# Reading a minibinder's interface with a DUF4258 protein

A tyrosine near the target's C-terminus offers a binder both an aromatic ring to lean on and a hydroxyl to hydrogen-bond with. It belongs to a site built mostly of strands, on a DUF4258 domain-containing protein from Bdellovibrionota.

Target sequence: MKRREYTVDLTVNDIKITKVIVDPHYEEKHSASIDDELILNLVKFLDGNLFEADAVKEPYSYYVTEEISLDERRYKLVWLLEDDQIYIGVINAYRS

Starting 63-residue minibinder: PDYDETKKERKVFEELKKRFLKMMASGKPDLIGFVNQSVDYILGQGDSMDFFKYAMKVILALN

In silico complex, binder last:
């Protein structure tokens, strides 16, 4: 399983985020409706916002963001931040 | 009321707790893998994203 990396320029939780790492796990069940391009567009909705972690286990903070509206559809994004890192990890994405 | 749904949620929660504790006792715990498998398991059981959030908040705090 190879994780894919993308360069971005976002600010999330007051952290300058320069990289998104996408876990290909979502492709096991969702490849017909979700791809990396869509995921990156969902991640852009996080830009400029502050989020409280839904769960924490060092070194990771885990987040669920629901009701992301893109292209006449709603999505859910499961993502993480790692302590002292400048990337967003995408765990999975779902169409509502 | 939703007695059968509450009982099912308790079973799902206890299974995930069991999996977490077993994973943490192993020589090579994989937190990201556990969370990935947990979200798939919970949604596959027909449970909500709110239940996933609750379950992870409680279970990941165990140790």
């Amino acid at each position: 399983m190879k994780r894919r990396e993308y360069t971005v320029d976002l600010t999330v939780n007051d952290i300058k985020i320069t990289k998104v790492i996408v876990d290909p796990h979502y492709e096991e069940k969702h490849s017909a409706s979700i791809d990396d391009e869509l995921i990156l567009n969902l991640v852009k909705f996080l830009d400029g916002n502050l989020f409280e972690a839904d769960a924490v286990k060092e070194p990771y903070s885990y987040y669920v963001t629901e009701e992301i509206s893109l292209d006449e559809r709603r999505y859910k994004l499961v993502w993480l931040l790692e302590d002292d890192q400048i990337y967003i990890g995408v765990i999975n994405a779902y169409r509502s | 009321p939703d007695y059968d749904e509450t009982k099912k949620e308790r079973k799902v929660f206890e299974e995930l707790k069991k999996r977490f504790l077993k994973m943490m006792a192993s020589g090579k715990p994989d937190l990201i893998g556990f969370v990935n498998q947990s979200v798939d398991y919970i949604l596959g059981q027909g449970d909500s994203m709110d239940f996933f959030k609750y379950a992870m908040k409680v279970i990941l705090a165990l140790n």

Structures and effects here are all computational: a prediction, not an assay, decides each verdict. Each mutant is made from and compared with the parent, the best design so far.

## Helices 2 and 3 against the target

The predicted grip on the target loosens sharply with asparagine in place of Asp40 and leucine in place of Tyr41, both in binder helix 2. In the parent, Asp40 hydrogen-bonds to target His25 and Tyr94, while Tyr41 has no lasting partner. The mutant cannot be placed reliably. Losing the carboxylate is a plausible cause, but the two replacements are not separated.

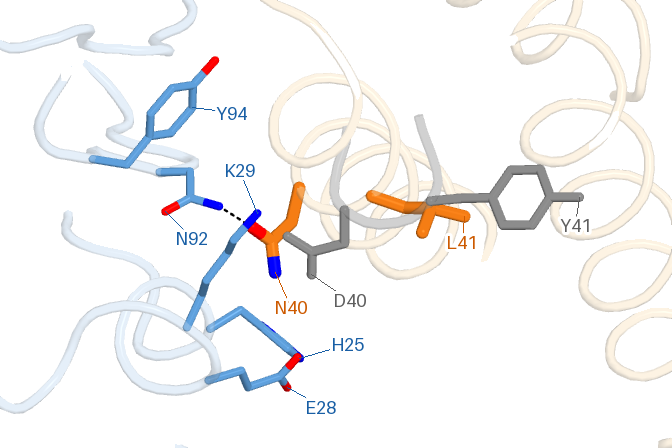
Asparagine in place of Asp40 and leucine in place of Tyr41, with old side chains gray, new ones orange and target residues, including His25 and Tyr94, blue. Here and below, any dashes link polar atoms that lie close in one sampled model; some don't hold up in repeat predictions, and the text doesn't count them.

If we introduce isoleucine in place of Lys53, in binder helix 3, we can expect much looser binding. The lysine lies against target Asp54 and Val64 and forms a salt bridge with Glu66. Isoleucine offers these acids no positive charge, which may be why no convincing complex emerges.

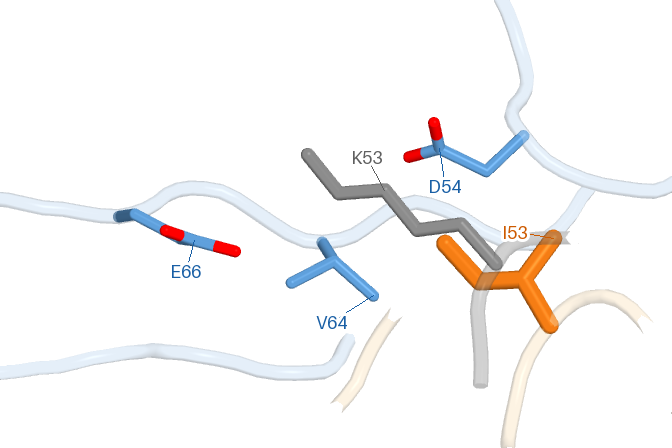
Isoleucine in place of Lys53, near target Asp54, Val64 and Glu66.

With tryptophan in place of Leu31 and glutamine in place of Ile32, the binder is predicted to engage far less strongly than the parent. In helix 2, Leu31 rests on target Lys57, and Ile32 on target Tyr60 and Leu80. The mutant's position is uncertain; extra bulk, extra polarity or both could spoil this nonpolar packing.

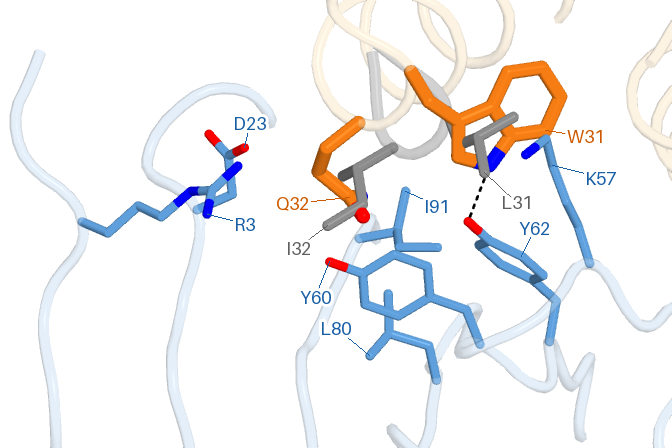
Tryptophan in place of Leu31 and glutamine in place of Ile32, near target Lys57, Tyr60 and Leu80.

The modelled grip slackens greatly with asparagine in place of both Leu16 and Asp40, and no dependable binding mode appears. Binder Leu16, in helix 1, has no regular target contact, so a polar residue there might disturb the binder's own fold. Its effect cannot be disentangled from losing the acid.

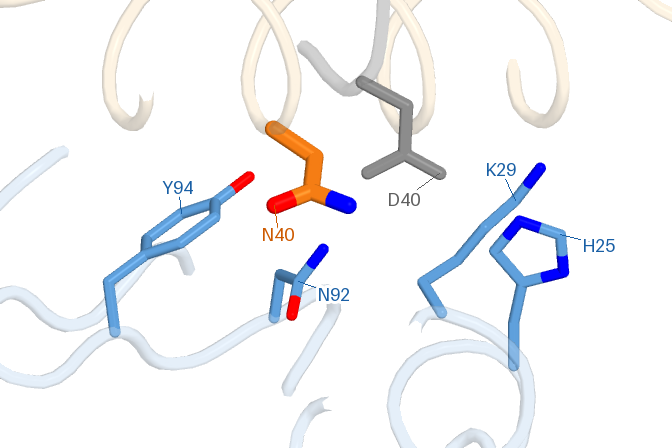
Asparagine in place of Asp40, near target His25, Asn92 and Tyr94.

If we introduce only glutamine in place of Asp40, we see far looser predicted binding. This change alone leaves the docking unresolved. Glutamine can hydrogen-bond, but it is longer and neutral, so it probably cannot reproduce aspartate's bonds to target His25 and Tyr94.

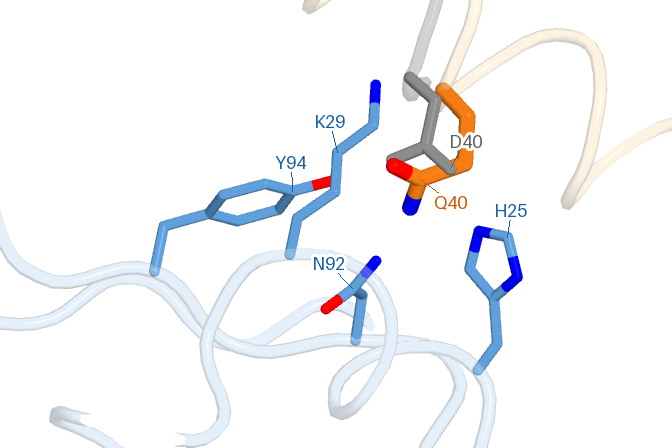
Glutamine in place of Asp40, overlaid on the parent's pose near target His25 and Tyr94.

## Around target Lys57, Tyr94 and Tyr60

With tyrosine in place of Phe20, in helix 1, the binder is predicted to engage more strongly than the parent. Phenylalanine only grazes target Lys57, whereas tyrosine hydrogen-bonds to it. The added hydroxyl seems to supply a polar partner while preserving the ring. Tyr20 is carried forward.

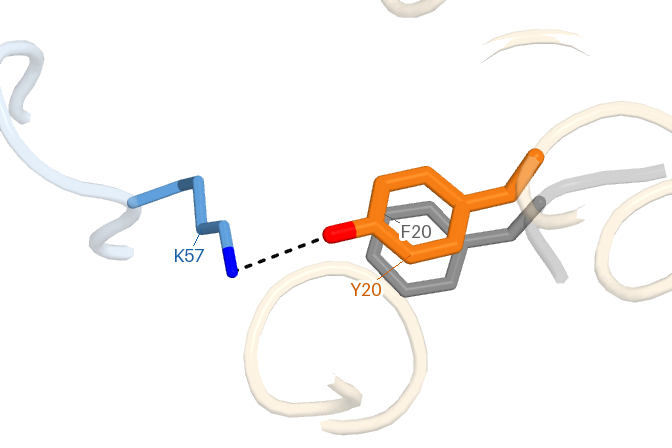
Tyrosine in place of Phe20, beside target Lys57.

The computed grip weakens markedly with threonine in place of Asp40. In this parent, the aspartate hydrogen-bonds to target Asn92 and Tyr94. The mutant has no trustworthy placement, suggesting that a neutral hydroxyl on a branched side chain is a poor substitute for the carboxylate.

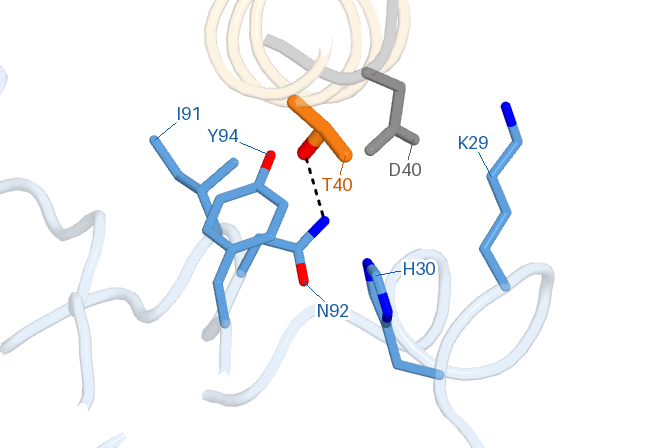
Threonine in place of Asp40, near target Lys29, Asn92 and Tyr94.

If we introduce proline in place of Ile32, we can expect much tighter binding. Proline meets target Tyr60 and Leu80 just as isoleucine does, so the contacts do not explain the gain. Proline is often tolerated near the beginning of a helix, and its compact ring might stiffen this end of helix 2. Pro32 joins the parent.

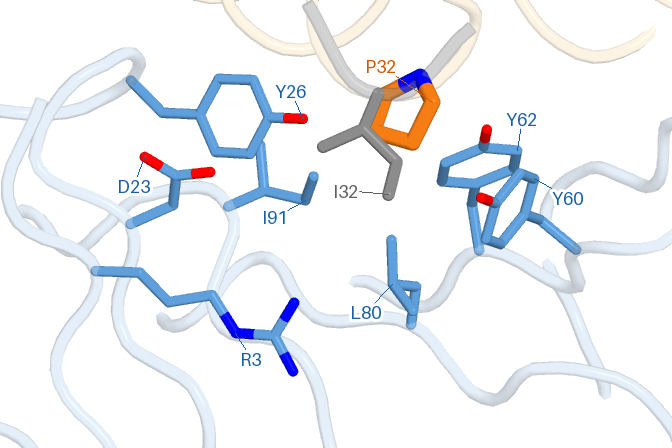
Proline in place of Ile32, near target Tyr60 and Leu80.

## Along the face of helix 2

With phenylalanine in place of Leu43, the binder is predicted to engage less strongly than the parent. Either side chain lies against target Tyr94, but binder Met49 loses its contact with that tyrosine. The larger, stiffer ring may fit this spot less well.

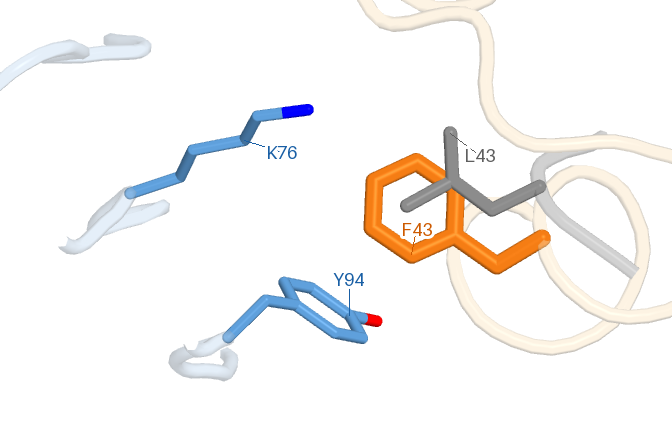
Phenylalanine in place of Leu43, near target Lys76 and Tyr94.

The predicted grip loosens drastically with aspartate in place of Leu31 and lysine in place of Pro32. The parent's residues cover target Lys57, Tyr60 and Leu80, while the mutant finds no credible fit. Burying charges on this largely nonpolar patch is probably costly, though neither replacement is tested alone.

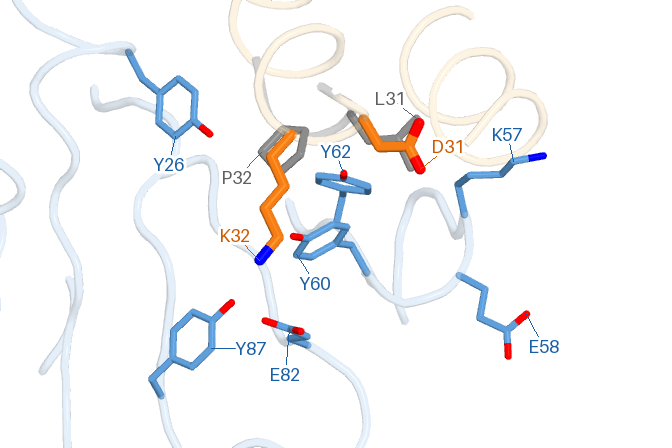
Aspartate in place of Leu31 and lysine in place of Pro32, overlaid on the parent's pose near target Lys57 and Tyr60.

If we introduce leucine in place of Val35, we get much looser computed binding. Both touch target Tyr62 and Ile91, and binder Asn36 even gains a hydrogen bond to the backbone of target Ile91. These contacts leave the drop unexplained; perhaps the space only suits a smaller side chain.

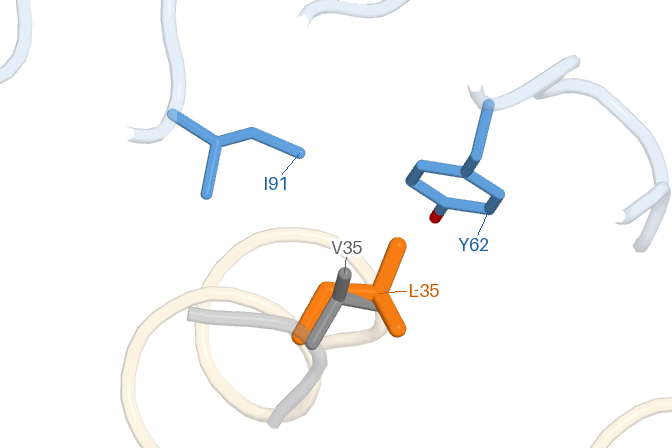
Leucine in place of Val35, beside target Tyr62 and Ile91.

With tryptophan in place of both Leu31 and Asp40, the binder is expected to engage far less strongly than the parent. Leu31 normally leans on target Lys57 and Tyr60, and Asp40 bonds to target Asn92 and Tyr94. The new contacts cannot be read reliably, but either bulky ring could crowd the interface, and the acid is gone again.

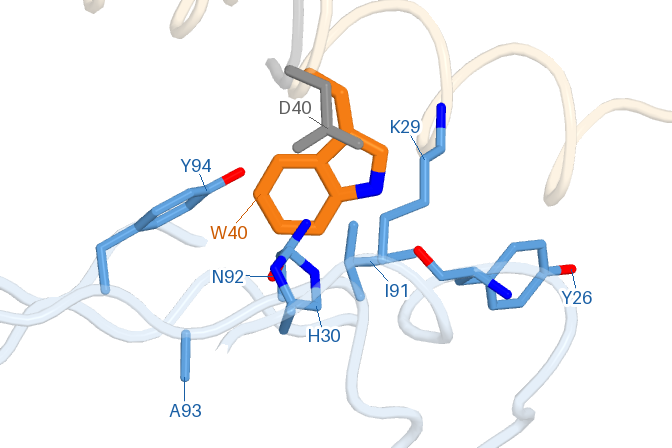
Tryptophan in place of Asp40, overlaid on the parent's pose near target Asn92 and Tyr94.

The modelled grip falls off steeply with arginine in place of Val39. Valine sits against target Tyr94, and the mutant yields no clear arrangement. A long, charged side chain presumably has trouble finding room and solvation there.

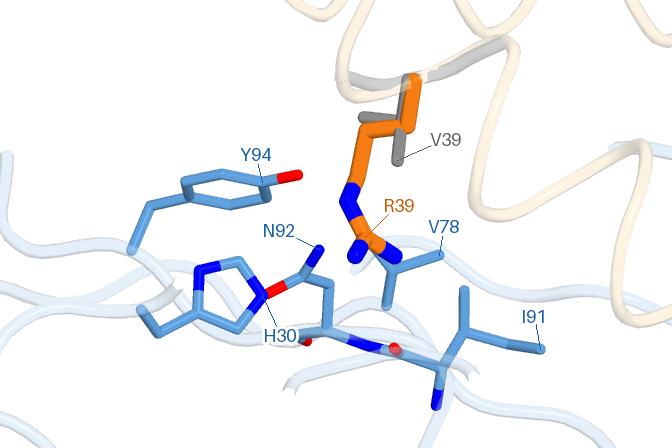
Arginine in place of Val39, overlaid on the parent's pose near target Val78, Ile91 and Tyr94.

## Helix 3 and the binder's loops

If we introduce lysine in place of Leu43 and, in helix 3, methionine in place of Leu60, we can expect far looser binding. Lys43 still touches target Tyr94, but binder Val39 and Met49 lose their packing on it, and Asp40 its hydrogen bond to it. Where Leu60 rests on target Lys57 and Tyr62, Met60 merely brushes target Ala55, Val56 and Lys57. Both regions suffer, so neither replacement can take sole blame.

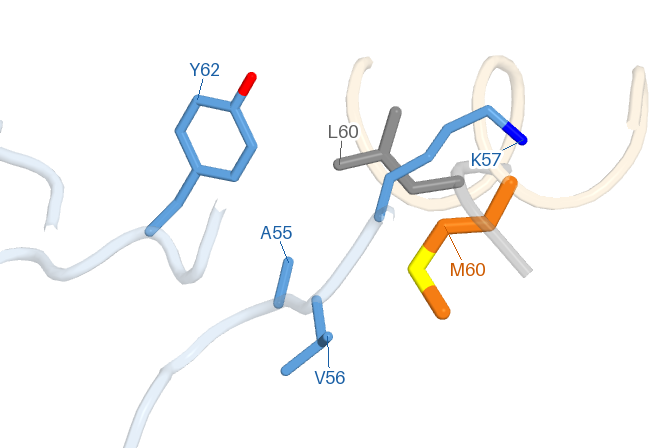
Methionine in place of Leu60, near target Ala55, Val56, Lys57 and Tyr62.

With methionine in place of Glu5 and leucine in place of Asp47, the binder is predicted to engage more strongly than the parent. Neither loop position contacts the target consistently, before or after, and binder Met49 loses touch with target Tyr94, so the contacts offer no explanation. Removing negative charge might help indirectly. Both replacements are kept, with their separate contributions unknown.

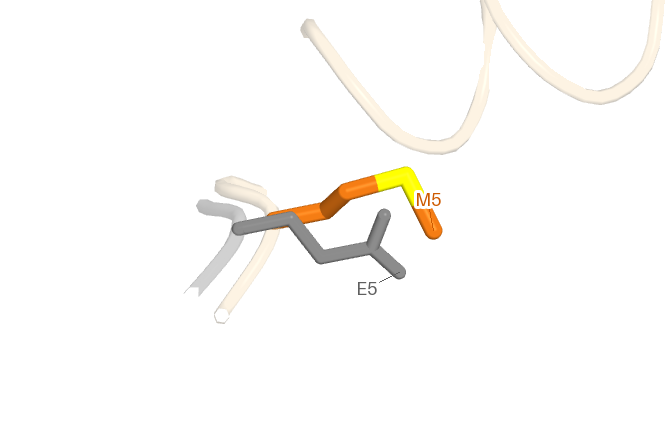
Methionine in place of Glu5, with no target residue close enough to draw.

The predicted grip neither tightens nor loosens appreciably with glutamine in place of Leu62. This binder loop residue keeps its backbone hydrogen bond with target Lys57, which probably explains why the side chain matters little. The parent retains leucine.

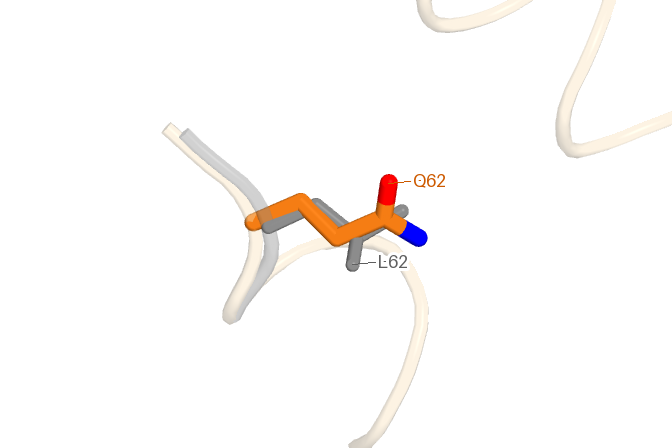
Glutamine in place of Leu62, with no target residue near enough to be shown.

## What this target wants

The best design carries Tyr20, Pro32, Met5 and Leu47, and is predicted to bind far better than the start, with a confidently modelled interface.

Final sequence: PDYDMTKKERKVFEELKKRYLKMMASGKPDLPGFVNQSVDYILGQGLSMDFFKYAMKVILALN

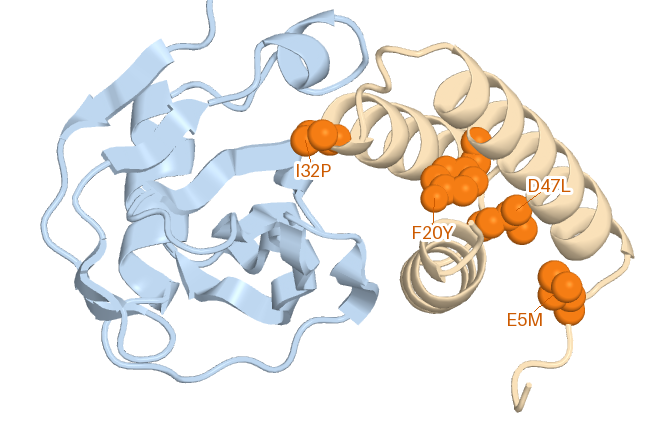
The final complex, with the target pale blue, the binder pale orange and side chains that differ from the start as orange spheres.

The predictions favor modestly sized nonpolar side chains along binder helix 2: Leu31 on target Lys57 and Tyr60, Pro32 on target Tyr60 and Leu80, Val35 on target Tyr62, and Val39 and Leu43 on target Tyr94. Helix 3 extends this surface, with Met49 and Phe52 over target Val64 and Leu60 against target Lys57 and Tyr62.

Among polar contacts, they favor binder Asp40 for target Asn92 and Tyr94, binder Lys53 for target Glu66, and binder Tyr20, which bonds to target Lys57 when introduced. They argue against neutral substitutes for Asp40, a nonpolar residue in place of Lys53, larger side chains at binder positions 35 and 43, and new charges on the nonpolar face of helix 2.